# Reshaping an antibody against a MazG-like domain

A tryptophan set among acidic side chains marked this helical site on an NTP pyrophosphohydrolase MazG-like domain-containing protein. The binder was an antibody Fv, numbered here sequentially along each chain. Nothing was measured: every structure and outcome was a computed prediction.

Target sequence: MEVKYVQEKLKEMYFKKDSERGVYATFTWLVEEIGELAEALLSNNKDSIEEELADVIAWAFSIANLANIDVEEALRKKYKL

Starting design: VH: QVQLVQSGAEVKKPGSSVKVSCKASGGIFSNLLISWVRQAPGQGLEWMGWILAVNGKTNYAQKFQGRVIITADESSNTAYMELNSLKSEDTAVYYCAKLHLFILGGVFHPLSLQFEIWGQGTMVTVSS VL: DIVLTQTPLSLPVSLGDQASISCRSSQSLDEGPGVSLLHWYLQKPGQSPKLLIYKAYRRFSGVPDRFSGSGSGTDFTLKISRVEAEDLGVYFCSQGGEGQPITFGAGTKLELK

Here is the predicted structure of the unmutated complex.
Amino acid sequence: MEVKYVQEKLKEMYFKKDSERGVYATFTWLVEEIGELAEALLSNNKDSIEEELADVIAWAFSIANLANIDVEEALRKKYKL
Amino acid sequence: QVQLVQSGAEVKKPGSSVKVSCKASGGIFSNLLISWVRQAPGQGLEWMGWILAVNGKTNYAQKFQGRVIITADESSNTAYMELNSLKSEDTAVYYCAKLHLFILGGVFHPLSLQFEIWGQGTMVTVSS
Amino acid sequence: DIVLTQTPLSLPVSLGDQASISCRSSQSLDEGPGVSLLHWYLQKPGQSPKLLIYKAYRRFSGVPDRFSGSGSGTDFTLKISRVEAEDLGVYFCSQGGEGQPITFGAGTKLELK
Repeated sequence: MEVKYVQEKLKEMYFKKDSERGVYATFTWLVEEIGELAEALLSNNKDSIEEELADVIAWAFSIANLANIDVEEALRKKYKL
Repeated sequence: QVQLVQSGAEVKKPGSSVKVSCKASGGIFSNLLISWVRQAPGQGLEWMGWILAVNGKTNYAQKFQGRVIITADESSNTAYMELNSLKSEDTAVYYCAKLHLFILGGVFHPLSLQFEIWGQGTMVTVSS
Repeated sequence: DIVLTQTPLSLPVSLGDQASISCRSSQSLDEGPGVSLLHWYLQKPGQSPKLLIYKAYRRFSGVPDRFSGSGSGTDFTLKISRVEAEDLGVYFCSQGGEGQPITFGAGTKLELK
């Protein structure tokens, strides 16, 4: 699964709601979901860790979409991939 | 762990008022979002409103706007719900409950509003 | 206000059965990835409600794993994989997030046949 495809699909699903909420409220949700991942790690429950980690990554793509940043290209540029 | 203990049962006449207390322990009171929910006998749950303890900001259900007053007293770690102009249909168990409250950078965010901890309930009977 | 419709209103079971309870919302409760603002409570006879599931599928601390939540948008389900006697009571769904009045479903009574 390509990073660009994932970002595109998450944009289709959530960009309208994220745009209405705004970048700072969207960031606040990302941090809240990081808290859910922390709870999953403390419980040592692999299924919960997988779910919460996927959600955290998806919320990071929401920030990228609001900022009009291509995540694949950003990673390629920063880490020389 | 936060615990919520409510005042005892009350019997009231129509037209009077009732004030139910909810004492919190086991946490930082100013970090609490306290809500009031009632349940008439044999019926479902009805949200009345909440208060943010740190600054006294309230949000009331439209049905109770103008009749309910929710307050918080940090010195006693106690929230209060006062319901005025009582009618027989106000006969119910009244619960206080702690809502989830997300705190980031010293700012309080009522993002997801689930009731995490409940008081034991206070029966208020309104009869002539 | 967002209306929550629970079905069934009464669910007779035998101990050990799987139970499934539906909650339908008058509008989408989705906020974003992994976030639907739908919560489930159990009220046992003579007790206060207790939180079971929050944000559609997350089990609250101390809740047994036989309880699971699923759904998104307007359609949500609570499942109990094997009903135990301590699970009997009334199940409520609720919704609540910033900017909306909190509302509850009418309840589903889980009771022995």

At the start, heavy CDR3 lay against target Phe27, Thr28, Trp29, Val31 and Glu32. Light CDR1 also reached Trp29, along with target Arg21 and Trp59, while light CDR2 faced a cluster of carboxylates. Each variant was built on the best design so far, called the parent.

## Heavy Ile28 to Thr

Heavy Ile28, in CDR1, had no stable contact with the target. Carrying Thr there, the binder was predicted to bind more readily, and this variant became the parent. Thr made no lasting contact either, so the interface offered no explanation.

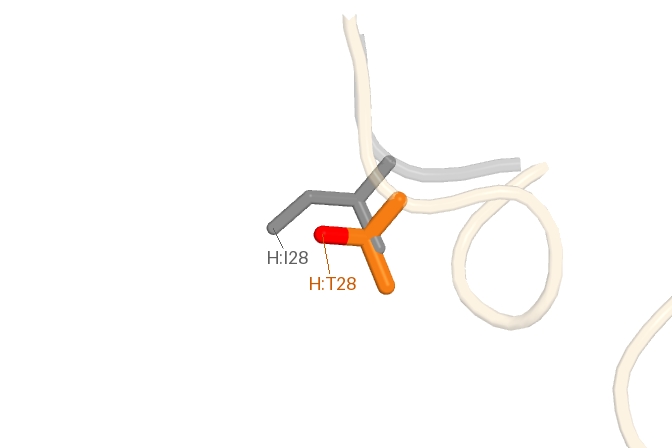
Heavy Ile28 to Thr, with the old side chain gray and the new one orange; target residues, blue in close-ups, were too distant to draw. Throughout, dashed lines are the polar contacts of just the one model drawn; the text follows the consensus of the predictions, so the two can differ.

## Light Gly32 to Leu and Gly34 to Asn

In light CDR1, Gly32 grazed target Tyr14 and Trp59, and Gly34 grazed target Glu33 and Asp55. With Leu and Asn in their places, the modelled hold on the target loosened sharply, and the parent stayed. No reliable bound arrangement emerged. Glycine permits tight turns and close approaches, either of which this loop may have needed.

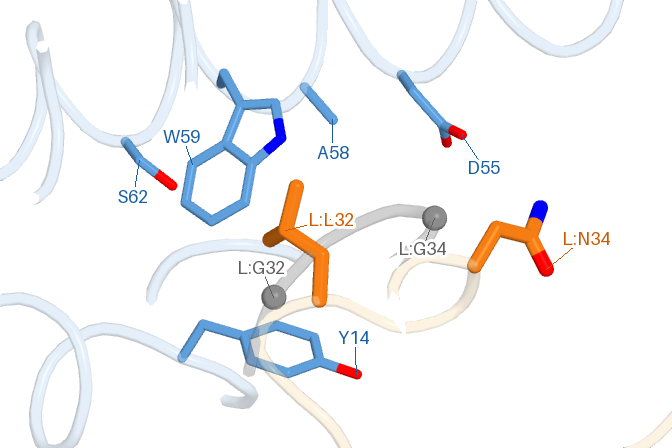
Light Gly32 to Leu and Gly34 to Asn, near target Tyr14, Asp55 and Trp59.

## Heavy Thr28 to Ile, Asn31 to Glu and Phe108 to His

Heavy Thr28 and Asn31 in CDR1, like Phe108 in CDR3, lacked persistent target contacts. With these swaps, predicted binding came out about equal to that of the parent, which was kept. The new residues did not engage the target either. Restoring Ile28 showed no clear cost here, though its companions could have masked one.

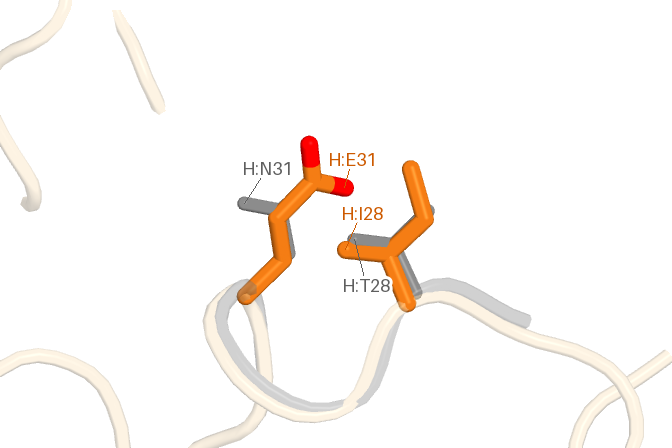
Heavy Thr28 to Ile and Asn31 to Glu, with no target residue near enough to show.

## Heavy Phe102 to Tyr and Leu111 to Trp, light Tyr57 to Asn

Heavy Phe102 rested on target Thr28, Val31 and Glu32, and heavy Leu111 on Thr28, Trp29 and Glu32. Light Tyr57, in CDR2, hydrogen-bonded to target Asp55. The swaps compromised predicted affinity and were dropped.

Heavy Tyr102 kept the same partners, while Trp111 traded target Glu32 for Ala25. Light Asn57 lost the Asp55 bond, and light Val35, Leu37 and Tyr54 also shed contacts. The shorter reach of Asn or the bulk of Trp could have been responsible.

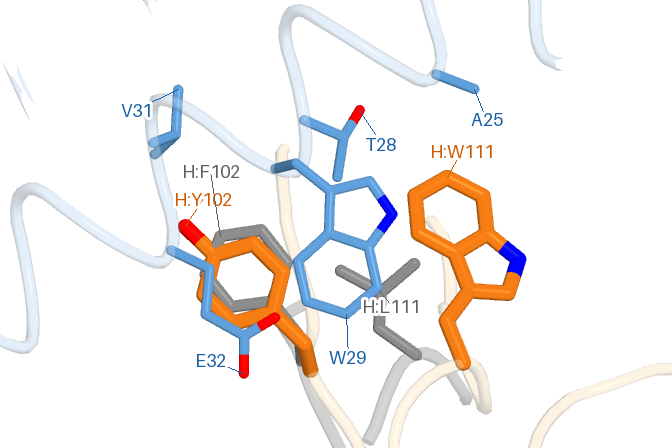
Heavy Phe102 to Tyr and Leu111 to Trp, beside target Ala25, Thr28, Trp29, Val31 and Glu32.

## Heavy Leu104 to Ile and Leu111 to Ile, light Asp30 to Asn

In the parent, heavy Leu104 touched target Thr28 and Val31, heavy Leu111 touched Thr28, Trp29 and Glu32, and light Asp30 skimmed target Lys17. Under these swaps, computed affinity went down, and the parent remained.

Heavy Ile104 lost target Thr28, heavy Ile111 lost Glu32, and light Val35 left Glu33, while light Asn30 still skimmed Lys17. Isoleucine branches closer to the backbone than leucine and perhaps fitted this helix less well.

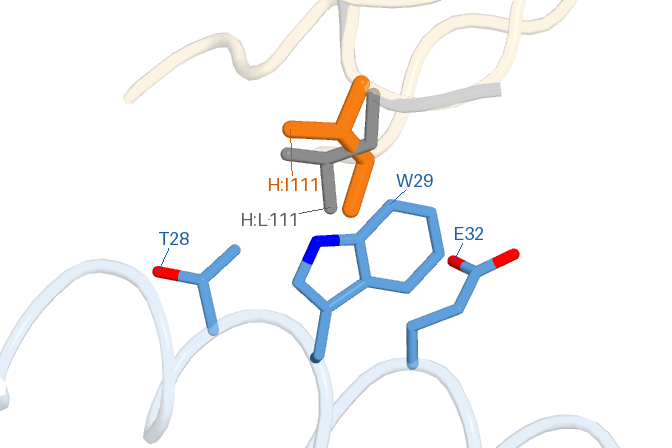
Heavy Leu111 to Ile, against target Thr28, Trp29 and Glu32.

## Heavy His109 to Tyr, light Gly34 to Tyr

Heavy His109 leaned on target Thr28, and light Gly34 brushed target Glu33 and Asp55. Bearing both tyrosines, the binder was expected to bind far less readily, so neither was kept. It could not be placed with confidence. Crowding at the former glycine was plausible, but the heavy swap may also have mattered.

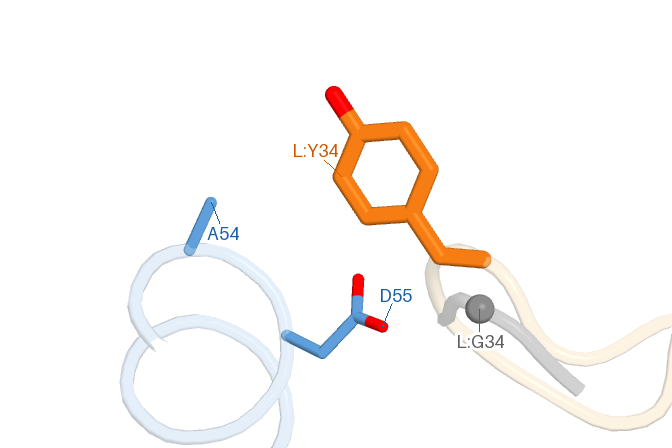
Light Gly34 to Tyr, near target Ala54 and Asp55.

## Heavy Phe102 to His, light Gly34 to Leu

Heavy Phe102 covered target Thr28, Val31 and Glu32, while light Gly34 just reached Glu33 and Asp55. With His and Leu, the predicted hold loosened greatly, and the parent stood. No dependable complex was available to inspect. Suspicion again fell on replacing the glycine, although a more polar ring beside target Val31 could have contributed.

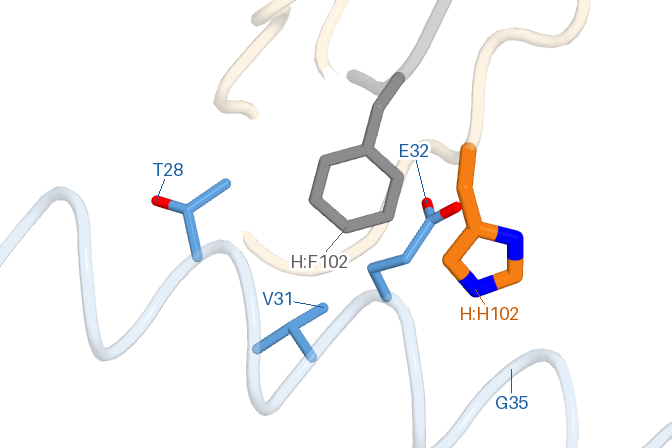
Heavy Phe102 to His, beside target Thr28, Val31, Glu32 and Gly35.

## Light Val35 to Thr

Light Val35, in CDR1, sat against target Trp29, Glu33 and Trp59. With Thr, computed binding came out about level with the parent, and the swap was not adopted. Thr retained the tryptophans but left Glu33, which also lost its salt bridge to light Lys55. The similar shapes of Val and Thr probably explained the tolerance.

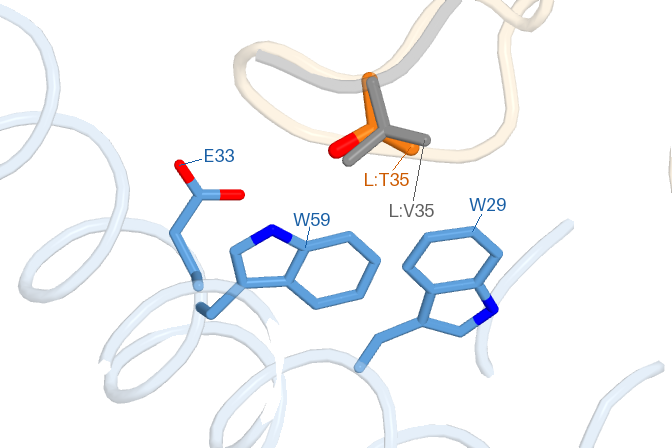
Light Val35 to Thr, among target Trp29, Glu33 and Trp59.

## Heavy Phe102 to Leu and Leu104 to Phe, light Val35 to Thr

Heavy Phe102 and Leu104 shared target Thr28 and Val31, with Phe102 also on Glu32. Light Val35 met target Trp29, Glu33 and Trp59. Together, the swaps boosted predicted affinity, and all were carried forward.

Heavy Leu102 contacted target Val31 and Glu32, and heavy Phe104 lay on Phe27 and Val31. Heavy His100 gained packing against target Glu32 as heavy Leu111 lost it. Light Thr35 kept only Trp29, and light Lys55 again lost Glu33. Since Thr35 alone had changed little, the heavy pair was the likelier source of the gain, perhaps by bringing an aromatic ring to target Phe27.

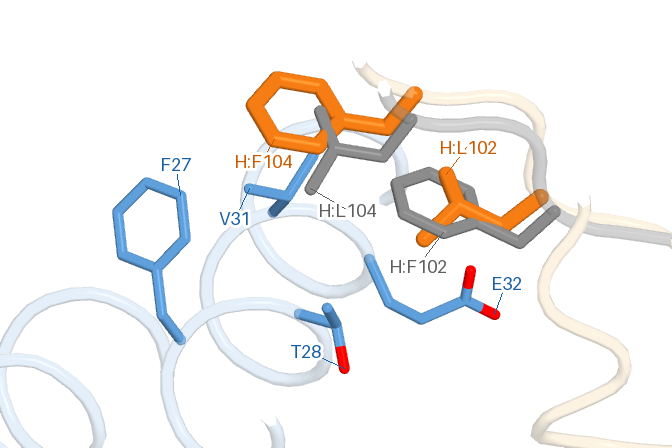
Heavy Phe102 to Leu and Leu104 to Phe, along target Phe27, Thr28, Val31 and Glu32.

## Light Asp30 to Leu, Gly32 to Ala and Tyr54 to Trp

Light Asp30 lightly touched target Lys17, as light Gly32 did Tyr14 and Trp59. Light Tyr54, in the framework, lay against target Glu36 and hydrogen-bonded to it. Under these swaps, predicted affinity fell steeply, and the variant was discarded. Its placement was uncertain, so a missing Tyr hydroxyl and a disturbed CDR1 turn both remained guesses.

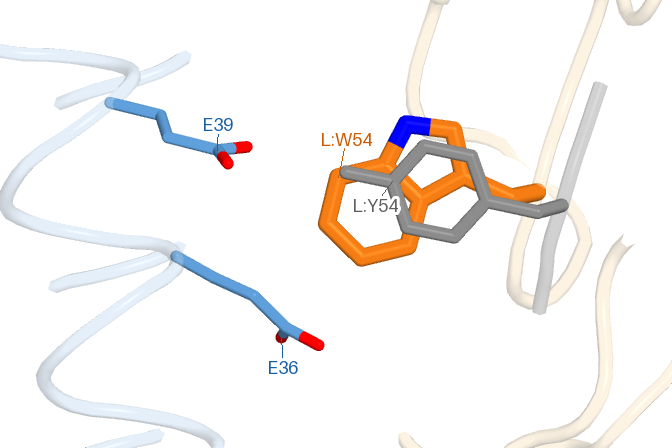
Light Tyr54 to Trp, near target Glu36 and Glu39.

## Heavy Gln114 to Arg

Heavy Gln114, in CDR3, had no consistent target partner. Given Arg, the binder was predicted to bind much as before, and the parent was retained. Yet Arg formed salt bridges with target Glu32 and Glu36, and light Lys55 gained packing against Glu36. The cost of stripping water from the charges may have cancelled their attraction.

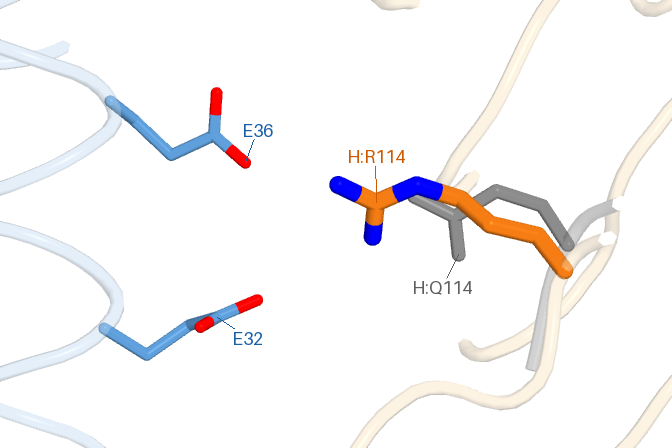
Heavy Gln114 to Arg, with target Glu32 and Glu36.

## Heavy Val107 to Gly and Leu111 to Asn

In heavy CDR3, Val107 made no regular contact, while Leu111 rested on target Thr28 and Trp29. With Gly and Asn, the modelled hold tightened, and this variant became the parent.

Heavy Asn111 stayed against target Trp29 and hydrogen-bonded to Thr28 and Glu32. Heavy His109 gained target Tyr24 and light Glu31 settled against Arg21, although light Lys55 lost its bridge to Glu32. An amide plausibly suited the neighbouring hydroxyl and carboxylate better than Leu, Ile or Trp had. Heavy Gly107 still had no partner but might have helped the loop bend, so the credit could not be divided.

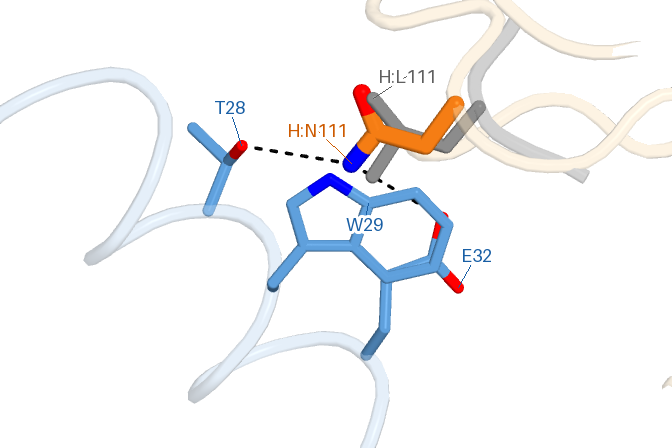
Heavy Leu111 to Asn, against target Thr28, Trp29 and Glu32.

## Heavy Phe104 to Tyr, light Arg58 to Asn

Heavy Phe104 lay on target Phe27 and Val31. Light Arg58, in CDR2, formed salt bridges with target Glu33, Glu36, Glu52 and Asp55. With Tyr and Asn, predicted binding came out far weaker than for the parent, which stayed.

Heavy Tyr104 kept its packing and added a hydrogen bond to target Thr28. Light Asn58, however, scarcely reached Glu36 and Glu52, light Tyr54 lost Glu36, and heavy His109 lost Tyr24. Removing a positive charge from the acidic cluster probably outweighed the new hydrogen bonds, including those from light Asp30 and Tyr57.

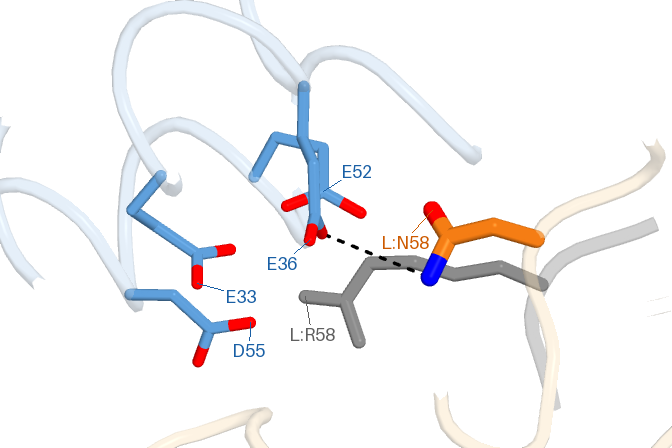
Light Arg58 to Asn, facing target Glu33, Glu36, Glu52 and Asp55.

## Heavy His100 to Asp and His109 to Val

Heavy His100 touched and hydrogen-bonded to target Glu32, and heavy His109 lay across Tyr24 and Thr28. The swaps severely compromised computed affinity and were rejected. No trustworthy binding geometry resulted. Asp may have been repelled by target Glu32, and Val may have been too short to replace the ring.

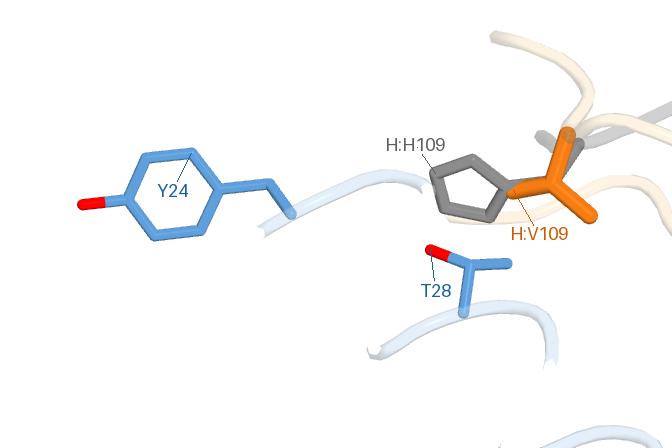
Heavy His109 to Val, beside target Tyr24 and Thr28.

## Light Gly32 to Phe and Gly34 to Arg

Light Gly32 made glancing contact with target Tyr14 and Trp59, and light Gly34 with Asp55. Under these swaps, expected affinity dropped a long way, and the glycines stayed.

Light Phe32 nestled against target Tyr14, Ala58, Trp59 and Ser62, and light Arg34 formed salt bridges with Glu51 and Asp55. Meanwhile, light Glu31 lost its packing against target Arg21 and Trp29, and heavy Asn111 lost its bond to Glu32. The larger side chains seemingly won their contacts by unsettling existing ones.

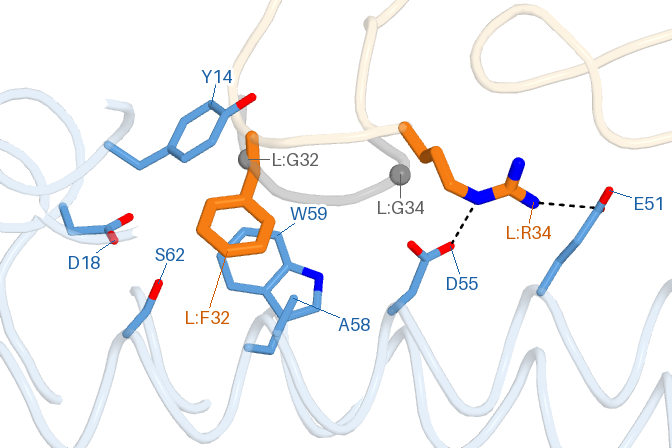
Light Gly32 to Phe and Gly34 to Arg, near target Tyr14, Glu51, Asp55 and Trp59.

## Light Glu31 to Asp

Light Glu31 lay along target Arg21 and Trp29, holding Arg21 through a salt bridge and a backbone hydrogen bond. With Asp there, the binder was predicted to bind less readily, so Glu was kept. Asp preserved both polar links and added a bridge to target Lys17, but lost the packing. The extra methylene of Glu apparently supplied something that charge alone could not.

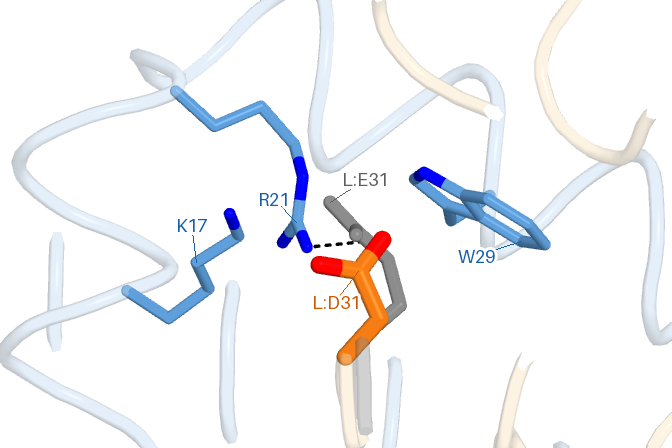
Light Glu31 to Asp, with target Lys17, Arg21 and Trp29.

## Heavy Phe104 to Ile, light Gly32 to Leu

Heavy Phe104 contacted target Phe27 and Val31, while light Gly32 grazed Tyr14 and Trp59. With Ile and Leu, the computed hold loosened drastically, and neither swap was kept.

Heavy Ile104 lost target Phe27. Light Leu32 pressed against target Tyr14, Ala58 and Trp59, and light Asp30 and Thr35 gained contacts. However, light Pro33 lost its backbone hydrogen bond to Trp59, heavy Asn111 its bond to Glu32, and heavy His109 its contact with Tyr24. Both the missing ring and a displaced light loop were possible causes.

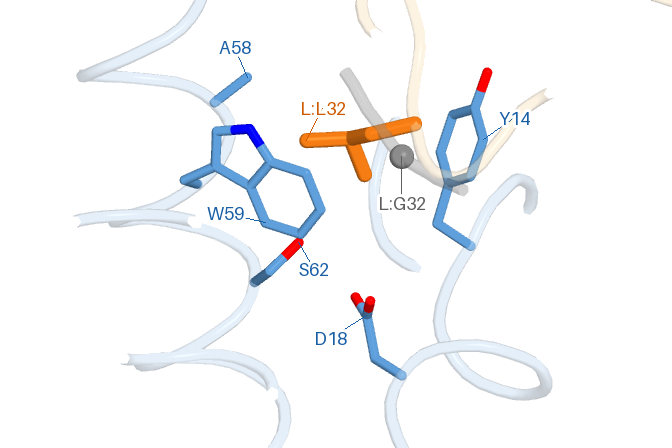
Light Gly32 to Leu, near target Tyr14, Ala58 and Trp59.

## The resulting design and what the target favored

The best design was the variant that introduced heavy Gly107 and Asn111, having inherited heavy Thr28, Leu102 and Phe104 and light Thr35. Its predicted binding was far better than that of the starting design, and its interface was modelled with confidence.

Final design: VH: QVQLVQSGAEVKKPGSSVKVSCKASGGTFSNLLISWVRQAPGQGLEWMGWILAVNGKTNYAQKFQGRVIITADESSNTAYMELNSLKSEDTAVYYCAKLHLLIFGGGFHPNSLQFEIWGQGTMVTVSS VL: DIVLTQTPLSLPVSLGDQASISCRSSQSLDEGPGTSLLHWYLQKPGQSPKLLIYKAYRRFSGVPDRFSGSGSGTDFTLKISRVEAEDLGVYFCSQGGEGQPITFGAGTKLELK

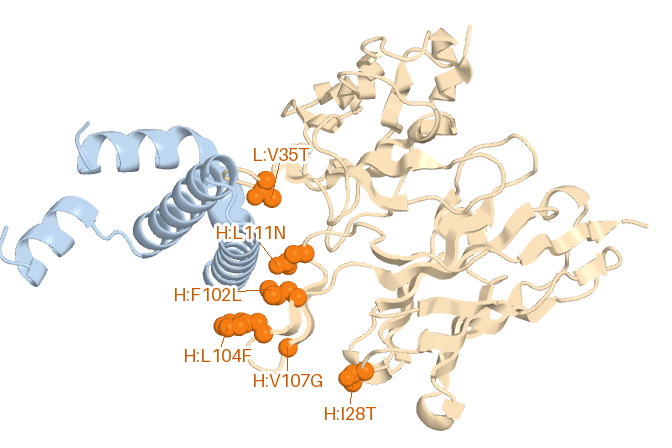
The whole final complex, with the target pale blue, the binder pale orange and the side chains that differed from the start as orange spheres.

In heavy CDR3, the predictions favored aliphatic Leu102 paired with aromatic Phe104 over target Val31 and Phe27. Beside them, they favored polar side chains that could also pack: Asn111 at target Thr28, Trp29 and Glu32, His100 at Glu32, and His109 at Tyr24 and Thr28.

On the light chain, the favored design used the long acidic Glu31 against target Arg21 and Trp29, Pro33 against Trp59, and a small branched residue at position 35. It met the target's acidic cluster with positive Lys55 and Arg58 and the hydrogen-bonding Tyr54 and Tyr57. Much of this rested on combined swaps, and light Pro33 and Lys55 were never varied.

The predictions argued most consistently against replacing light Gly32 or Gly34: every such variant fared far worse, although neither was swapped alone. They also disfavored shortening light Glu31, along with combinations that removed the charge of light Arg58 or put an acid at heavy position 100. Extra salt bridges did not by themselves improve predicted binding, and added bulk was best avoided where it disturbed the fit around target Trp29.